# Nanobody mutations against a DUF984 protein from Alphaproteobacteria

Target, a DUF984-containing protein or one domain of it: MSSEVFDHLPSFAFGDSPELADSLLELVLNGTKTATCGDLHSYEKDGEPLPQPGDQYVILDGKGQAACVIEMVTVDVRQFNEIDEVWAVLEGEGDLSLEFWQEGHREFFERNGVYAPDMKLVCEYFQLVKIFKRDQAKPKPN

Starting nanobody: QVQLQESGGGLVQAGGSLRLSCAASGSTLSIYPMGWYRQAPGKQREFVAISFLGRTYLAGSVKGRFTISRDNAKNTVYLQMNSLEPEDTAVYYCNVDIGGRNYWGQGTQVTVSA

A model of the two together, with the target as the first chain:
């Protein structure tokens, strides 16, 4: 498998800690998580362009190792208080309920200093394109 | 304009089965989440099942009894409901999420008698 196809893609890890990055990554790898969101103001403050449908990203694990490639399917902007049950299911956390999503994301955005009930979120649906091998005993090259 | 048409509801004895269908009209919807919610009398609407990009999501209360499938060529999603219990009695609603806009069908009544 050639890694050169993916060498030029932007990369990131989910969450704000190695432990959260690993747990959210596992949800992506097992098919439970197909959506993510982030603070729109942070994109604007940093001058970062919003993702577009078709954009691909390398997702890093909590140690910074490349774990998979995802591709954005749709991207839209919603307020935190406009997030609904369908979104919570696709983001894939906990019991998939809106209540679990709201509490977890409120806590996340609070500890990151950006929470407001009407804060705008960049909401991204994505699909898994490729999974990289990362176990302790790396497979030998073919 | 997206329109959703549910069918397949009805009255069934506990332990029985039903298959719900939901046909969506419009352009190809294969890249959008599509599935089922339900609302029992006196309760809030709750998630049942969603299909998205070849993957399926099922509520814990129906896992192992219900199966969701999807025919993208027909813009149709199906809910196979087996081993039905009286607590499954509800109006079942079809849903598609297109870029954050949720479209809902009219609902179909499922009634499970003891």

The site included a target helix carrying Glu85, Val86, Val89 and Leu90, strands carrying Val73, Thr74, Asp76, Arg78, Tyr125 and Gln127, and loop residues Gly31 to Thr34 and Asp84. The 114-residue nanobody met it with all three CDRs and with framework residues Tyr37, Arg45 and Phe47. Numbering runs sequentially along each chain, without an antibody scheme.

All structures and effects on binding were computed predictions, not measurements.

## Round 1: Asp97Trp

The Asp97Trp variant was predicted to be a weaker binder than the starting design. In CDR3, Asp97 had formed a salt bridge with the target's Arg78, hydrogen-bonded to Tyr125 and rested against Val86, though it lay near the like-charged Asp84. Tryptophan left the pose uncertain, possibly through its bulk, the loss of the carboxylate, or both.

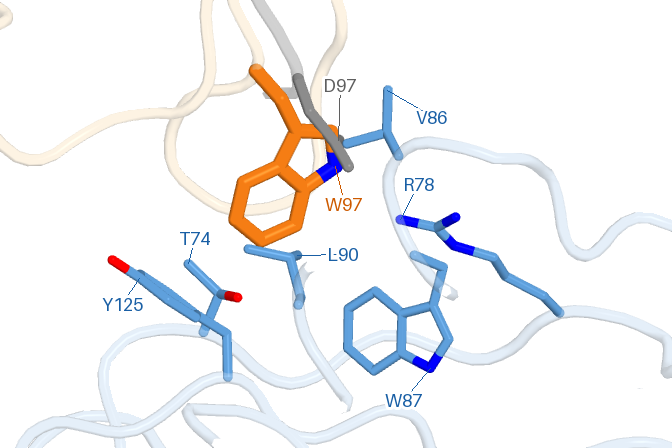
Asp97Trp, with the old side chain in gray, the new one in orange, and target residues including Arg78, Val86 and Tyr125 in blue. Here and below, any dashes link polar atoms that lie close in one sampled model; the text counts only contacts that most of the models share.

## Round 2: Tyr57His

Relative to the starting design, Tyr57His weakened the modelled association. This CDR2 tyrosine had lain against the target's Thr32, Val89 and Leu90 and hydrogen-bonded to Thr34 and the Gly31 backbone. The variant could not be placed reliably. A smaller, more polar ring may cover the hydrophobic helix residues poorly.

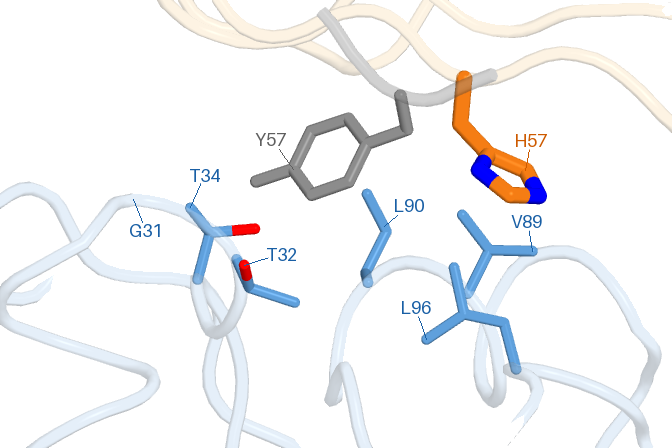
Tyr57His beside target residues Gly31, Thr32, Thr34, Val89 and Leu90.

## Round 3: Asn102His

With Asn102His applied, predicted binding was maintained. Asn102 in CDR3 had hydrogen-bonded to the target's Asp84, whereas histidine found no lasting partner. The backbone bond from binder Gly100 to target Asp76 also disappeared, suggesting that neither bond was essential. The mutation was not kept.

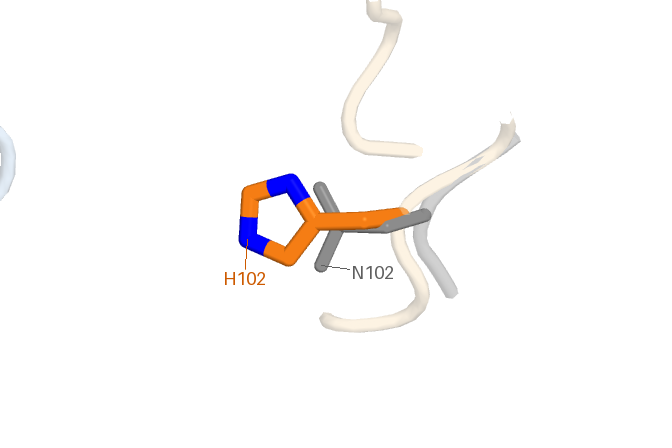
Asn102His, with the old binder laid onto the new pose and no target residue close enough to draw.

## Round 4: Gly99Glu

Within CDR3, Gly99Glu left the computed affinity about the same. Glycine had only grazed the target's Asp76 and Arg78, and glutamate did no more. The added charge formed no salt bridge with that arginine, and the starting design remained the best so far.

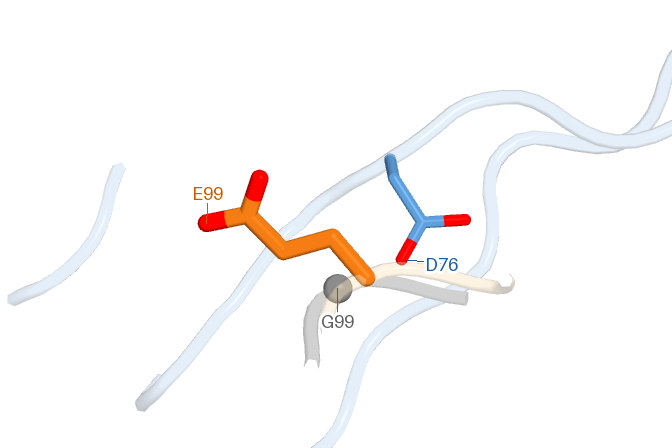
Gly99Glu near the target's Asp76.

## Round 5: Asp97Ser

With Asp97Ser in place, predicted binding fell. Serine is small and can hydrogen-bond, but lacks the charge and reach with which aspartate had engaged the target's Arg78 and Tyr125. No dependable pose emerged. Since small and large replacements had both fared worse, the missing carboxylate seemed a likelier cause than crowding alone.

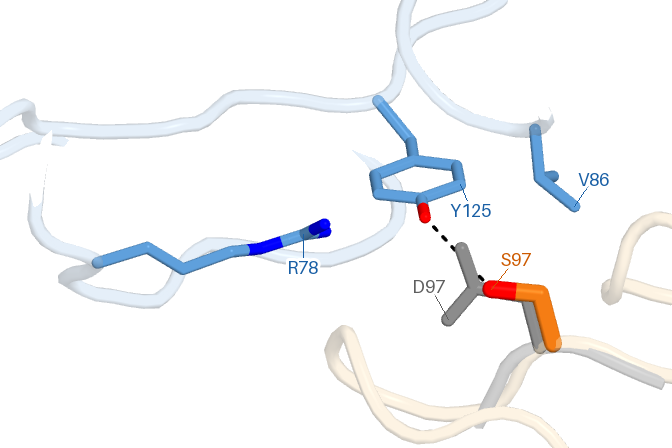
Asp97Ser with target residues Arg78, Val86 and Tyr125.

## Round 6: Leu53Val

The Leu53Val variant, set against the starting design, was a weaker binder in the prediction. Leu53 in CDR2 had leaned on the target's Gln127, and with valine the binding geometry became uncertain. Valine is also hydrophobic, but it is shorter and branches nearer the backbone, so it may not have reached that surface.

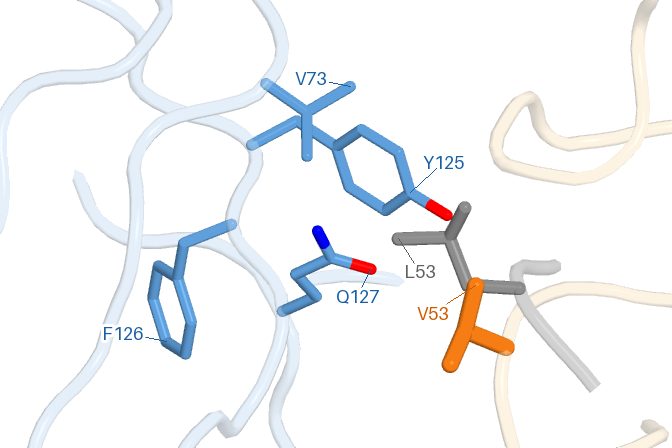
Leu53Val with target residues Val73, Tyr125, Phe126 and Gln127.

## Round 7: Tyr32Leu

Compared with the starting design, the binder mutation Tyr32Leu weakened the predicted association. The CDR1 tyrosine had sat against the target's Thr74. The leucine variant gave no trustworthy arrangement to inspect, but a branched aliphatic group may be a poor substitute for a broad, flat ring on this strand.

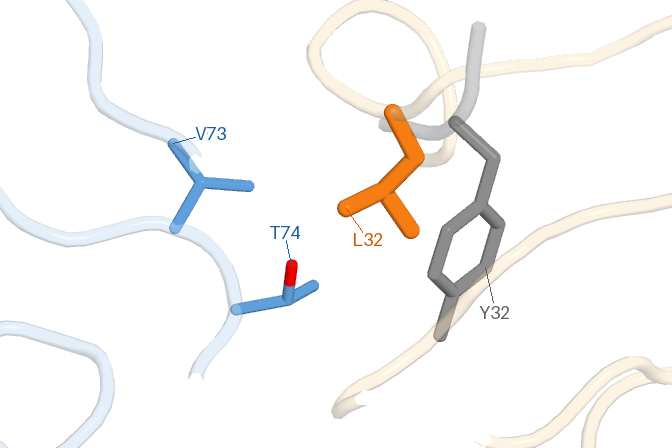
Tyr32Leu beside the target's Val73 and Thr74.

## Round 8: Leu53Lys

With Leu53Lys applied, binding was expected to be reduced. Lysine put a flexible, charged chain where leucine had met the target's Gln127, and the complex could not be modelled with confidence. Together with the valine result, this suggested a preference for both leucine's reach and its nonpolar tip.

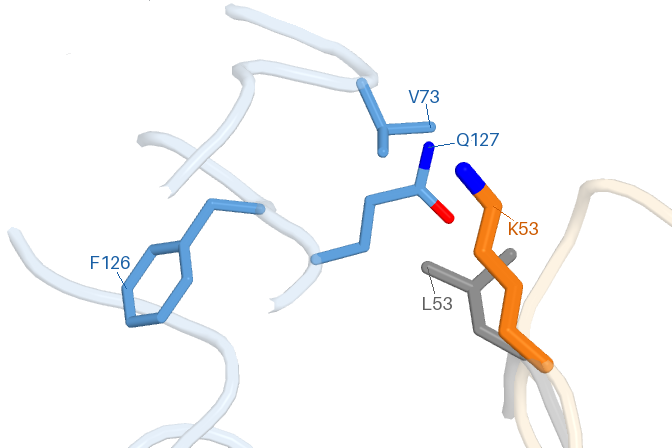
The Leu53Lys variant laid onto the earlier design's pose, with target residues Val73, Phe126 and Gln127.

## Round 9: Arg55Ser

Within CDR2, Arg55Ser greatly increased the predicted affinity. Arginine had simply rested against the target's Gly31, whereas serine hydrogen-bonded to its backbone. Elsewhere, binder Leu53 gained contact with target Val73, binder Tyr57 bonded to the target's Thr32 backbone, and the backbone of binder Gly100 switched its hydrogen bond from target Asp76 to Tyr125.

A short polar side chain may have let the nanobody settle more favorably, even though its Asp97 lost the salt bridge to target Arg78. This variant became the best design so far.

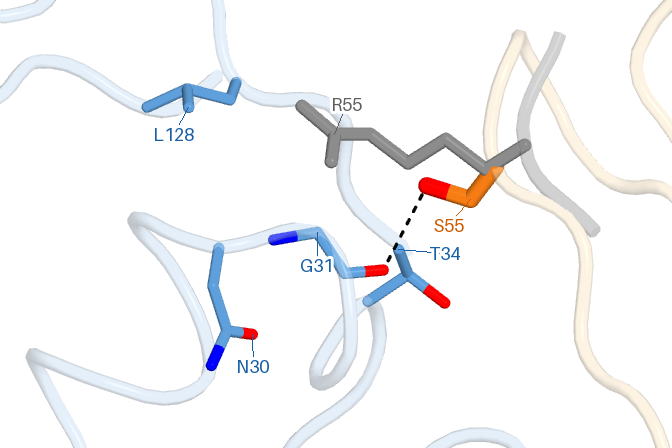
Arg55Ser with target residues Asn30, Gly31, Thr34 and Leu128.

## Round 10: Gly99Leu

With Gly99Leu added to the Ser55 design, predicted binding fell sharply. Glycine had only skimmed the target, while leucine pressed against its Thr74 and Asp76. However, binder Asp97 and Gly100 both lost their hold on target Tyr125. Glutamate had been tolerated here in the starting design, so the likely problem was leucine displacing CDR3 rather than a strict need for glycine.

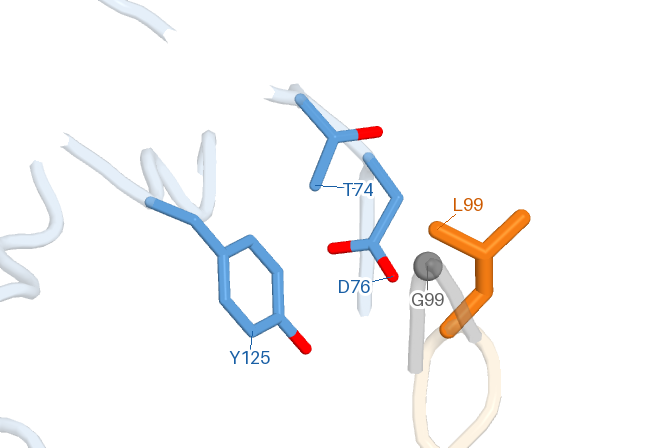
Gly99Leu with target residues Thr74, Asp76 and Tyr125.

## Round 11: Asp97Trp with Ser55

The Asp97Trp variant, now set against the Ser55 design, was predicted to be a far weaker binder. Even without its salt bridge, Asp97 had still touched the target's Val86 and hydrogen-bonded to Tyr125. Tryptophan again left the placement unresolved, consistent with a large ring being unable to fill the acid's role.

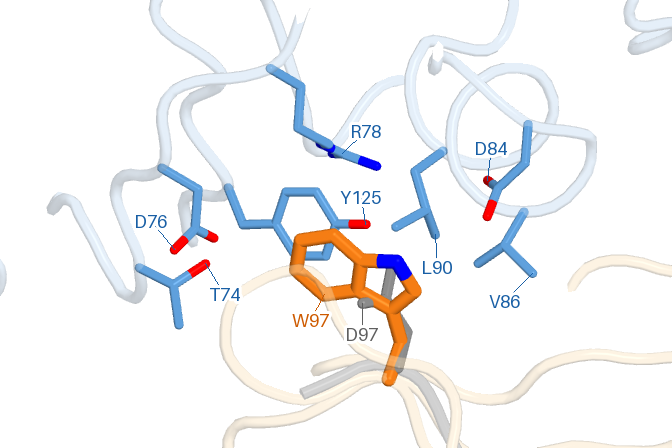
Asp97Trp among target residues including Arg78, Asp84, Val86 and Tyr125.

## Round 12: Phe52Asn

Relative to the best design so far, Phe52Asn greatly weakened the computed association. Phe52 in CDR2 had spanned the target's Thr34, Leu90 and Tyr125, where loop, helix and strand meet. No reliable pose was found with asparagine, whose small polar amide probably could not replace that nonpolar surface.

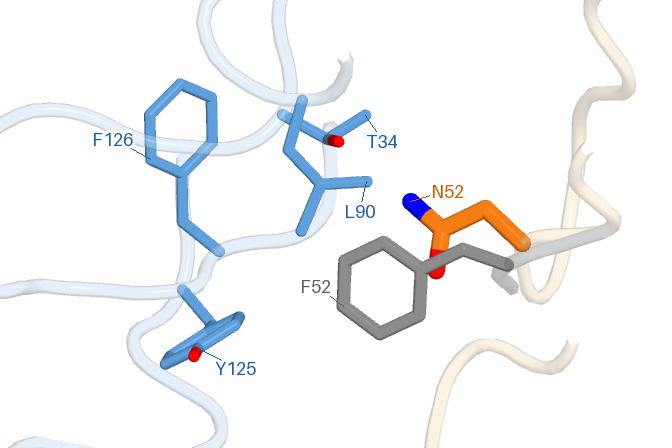
The Phe52Asn variant laid onto the earlier design's pose, with target residues Thr34, Leu90, Tyr125 and Phe126.

## Round 13: Asp97Ala

With Asp97Ala applied, modelled binding was much reduced. Alanine kept the contact with the target's Val86 but lost Tyr125, as did binder Pro33 and the Gly100 backbone. Touching the helix was apparently not enough, and the carboxylate may have helped organize its neighbors around the target tyrosine.

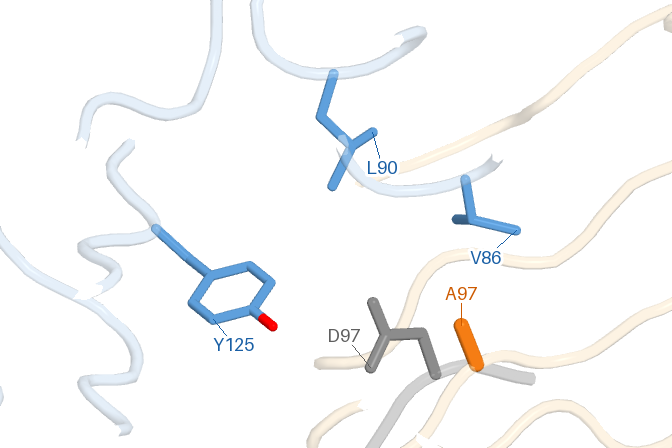
Asp97Ala with target residues Val86, Leu90 and Tyr125.

## Round 14: Gly54Gln

Within CDR2, Gly54Gln increased the predicted affinity. Neither glycine nor glutamine made persistent contact with the target, so the contacts did not explain the gain. Gln54 was carried forward with Ser55 in the new best design so far.

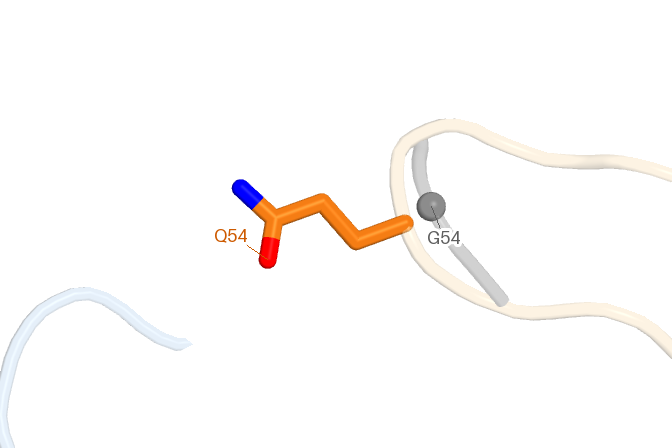
Gly54Gln, with no target residue near enough to be drawn.

## Round 15: Asp97Glu

With Asp97Glu in place, computed binding rose. Glutamate kept aspartate's contact with the target's Val86 and hydrogen bond to Tyr125, and restored the salt bridge to Arg78. Binder Pro33 gained contact with target Val86, and binder Ile50 with Val86 and Leu90.

The extra methylene probably let the acid reach both polar partners, outweighing its closeness to target Asp84 and the loss of binder Gly100's backbone bond to Tyr125. Glu97 joined Gln54 and Ser55 in the best design so far.

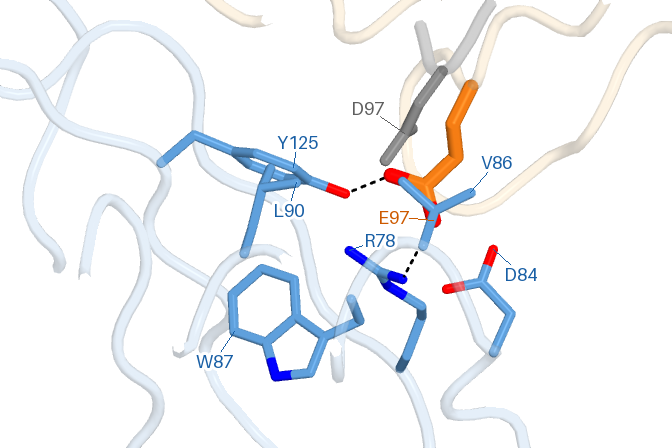
Asp97Glu with target residues including Arg78, Asp84, Val86 and Tyr125.

## Round 16: Pro33Arg

The Pro33Arg variant, set against the Glu97 design, was predicted to bind far more weakly. Pro33 in CDR1 had nestled against the target's Val86 and Leu90, and arginine left the pose in doubt. A long, charged side chain probably suited this hydrophobic patch badly, and removing proline may also have loosened the loop.

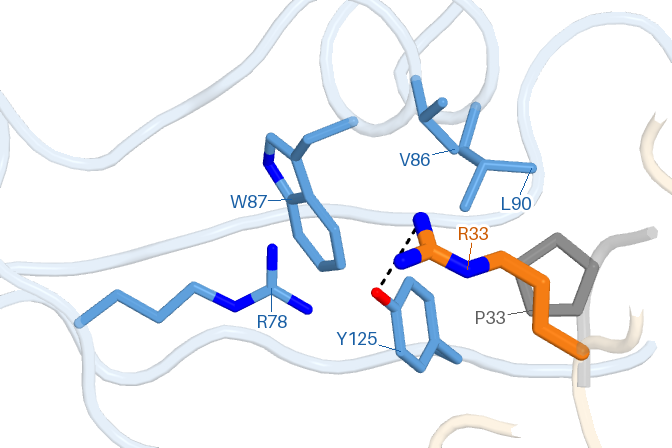
Pro33Arg with target residues including Arg78, Val86, Leu90 and Tyr125.

## Round 17: Tyr32Asp

Relative to the best design so far, Tyr32Asp weakened the modelled association. By now the binder's tyrosine only brushed target Thr74, and aspartate made no stable contact. So small a difference hardly explained the result. Since leucine had also fared worse, the ring may have helped support the shape of CDR1.

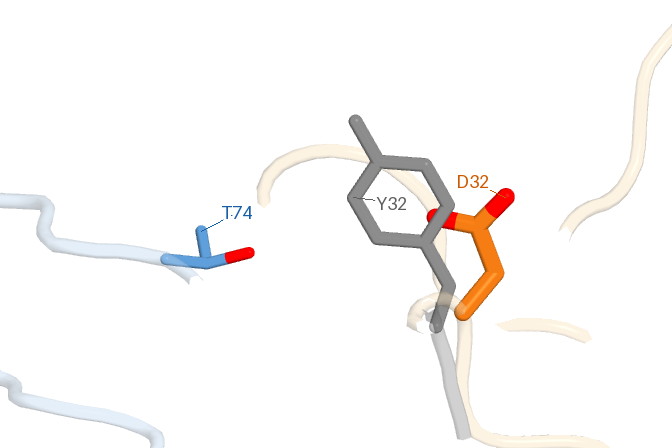
Tyr32Asp near the target's Thr74.

## Round 18: Tyr57Phe

With Tyr57Phe applied, predicted binding was maintained. Removing the hydroxyl cost the hydrogen bonds to the target's Thr34 and Thr32 backbone, but the ring lay against both threonines and still covered Val89 and Leu90. Alongside the earlier histidine result, this suggested that the hydrophobic ring mattered more than its hydrogen bonds. Tyrosine was retained.

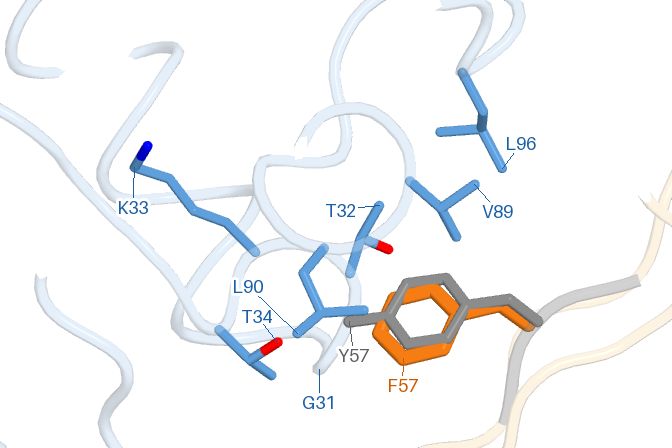
Tyr57Phe with target residues including Thr32, Thr34, Val89 and Leu90.

## Final design: Gly54Gln, Arg55Ser and Asp97Glu

The best design overall came from round 15. It was predicted to bind far better than the starting nanobody, with a confidently modelled interface.

Final sequence: QVQLQESGGGLVQAGGSLRLSCAASGSTLSIYPMGWYRQAPGKQREFVAISFLQSTYLAGSVKGRFTISRDNAKNTVYLQMNSLEPEDTAVYYCNVEIGGRNYWGQGTQVTVSA

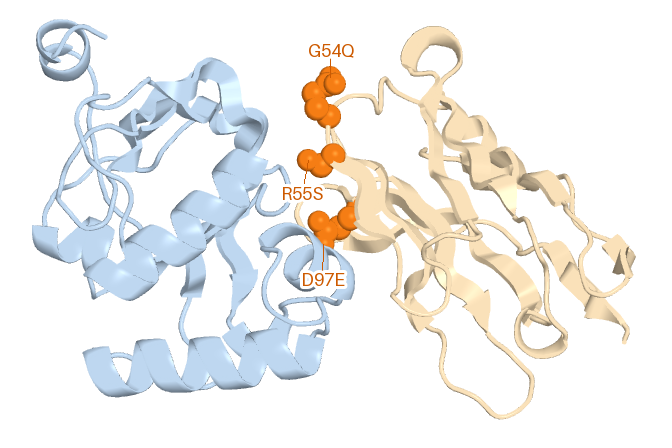
The whole final complex, with the target in pale blue, the binder in pale orange, and the changed side chains Gln54, Ser55 and Glu97 as orange spheres.

## What this target wants from a binder

The predictions favored nonpolar and aromatic cover for the target's Val86, Val89 and Leu90, supplied by binder Pro33, Tyr37, Phe47, Ile50, Phe52 and either tyrosine or phenylalanine at 57. On the strands, binder Ile31 and Leu53 covered target Val73, with Leu53 also reaching Gln127.

Among the polar positions, they favored an acid at binder position 97, preferably glutamate, which reached both Arg78 and Tyr125 on the target. At 55 they favored a small serine able to hydrogen-bond to the target's Gly31 backbone. Glutamine at 54 helped for reasons the contacts did not show, while the hydrogen bond from binder Asn102 appeared dispensable.

The predictions argued against removing the acid at 97, putting polar or charged residues at 33, 52, 53 or 57, shortening Leu53, or giving up the ring of Tyr32. They also disfavored leucine at 99, whose new contacts came at the expense of CDR3's hold on the target's Tyr125.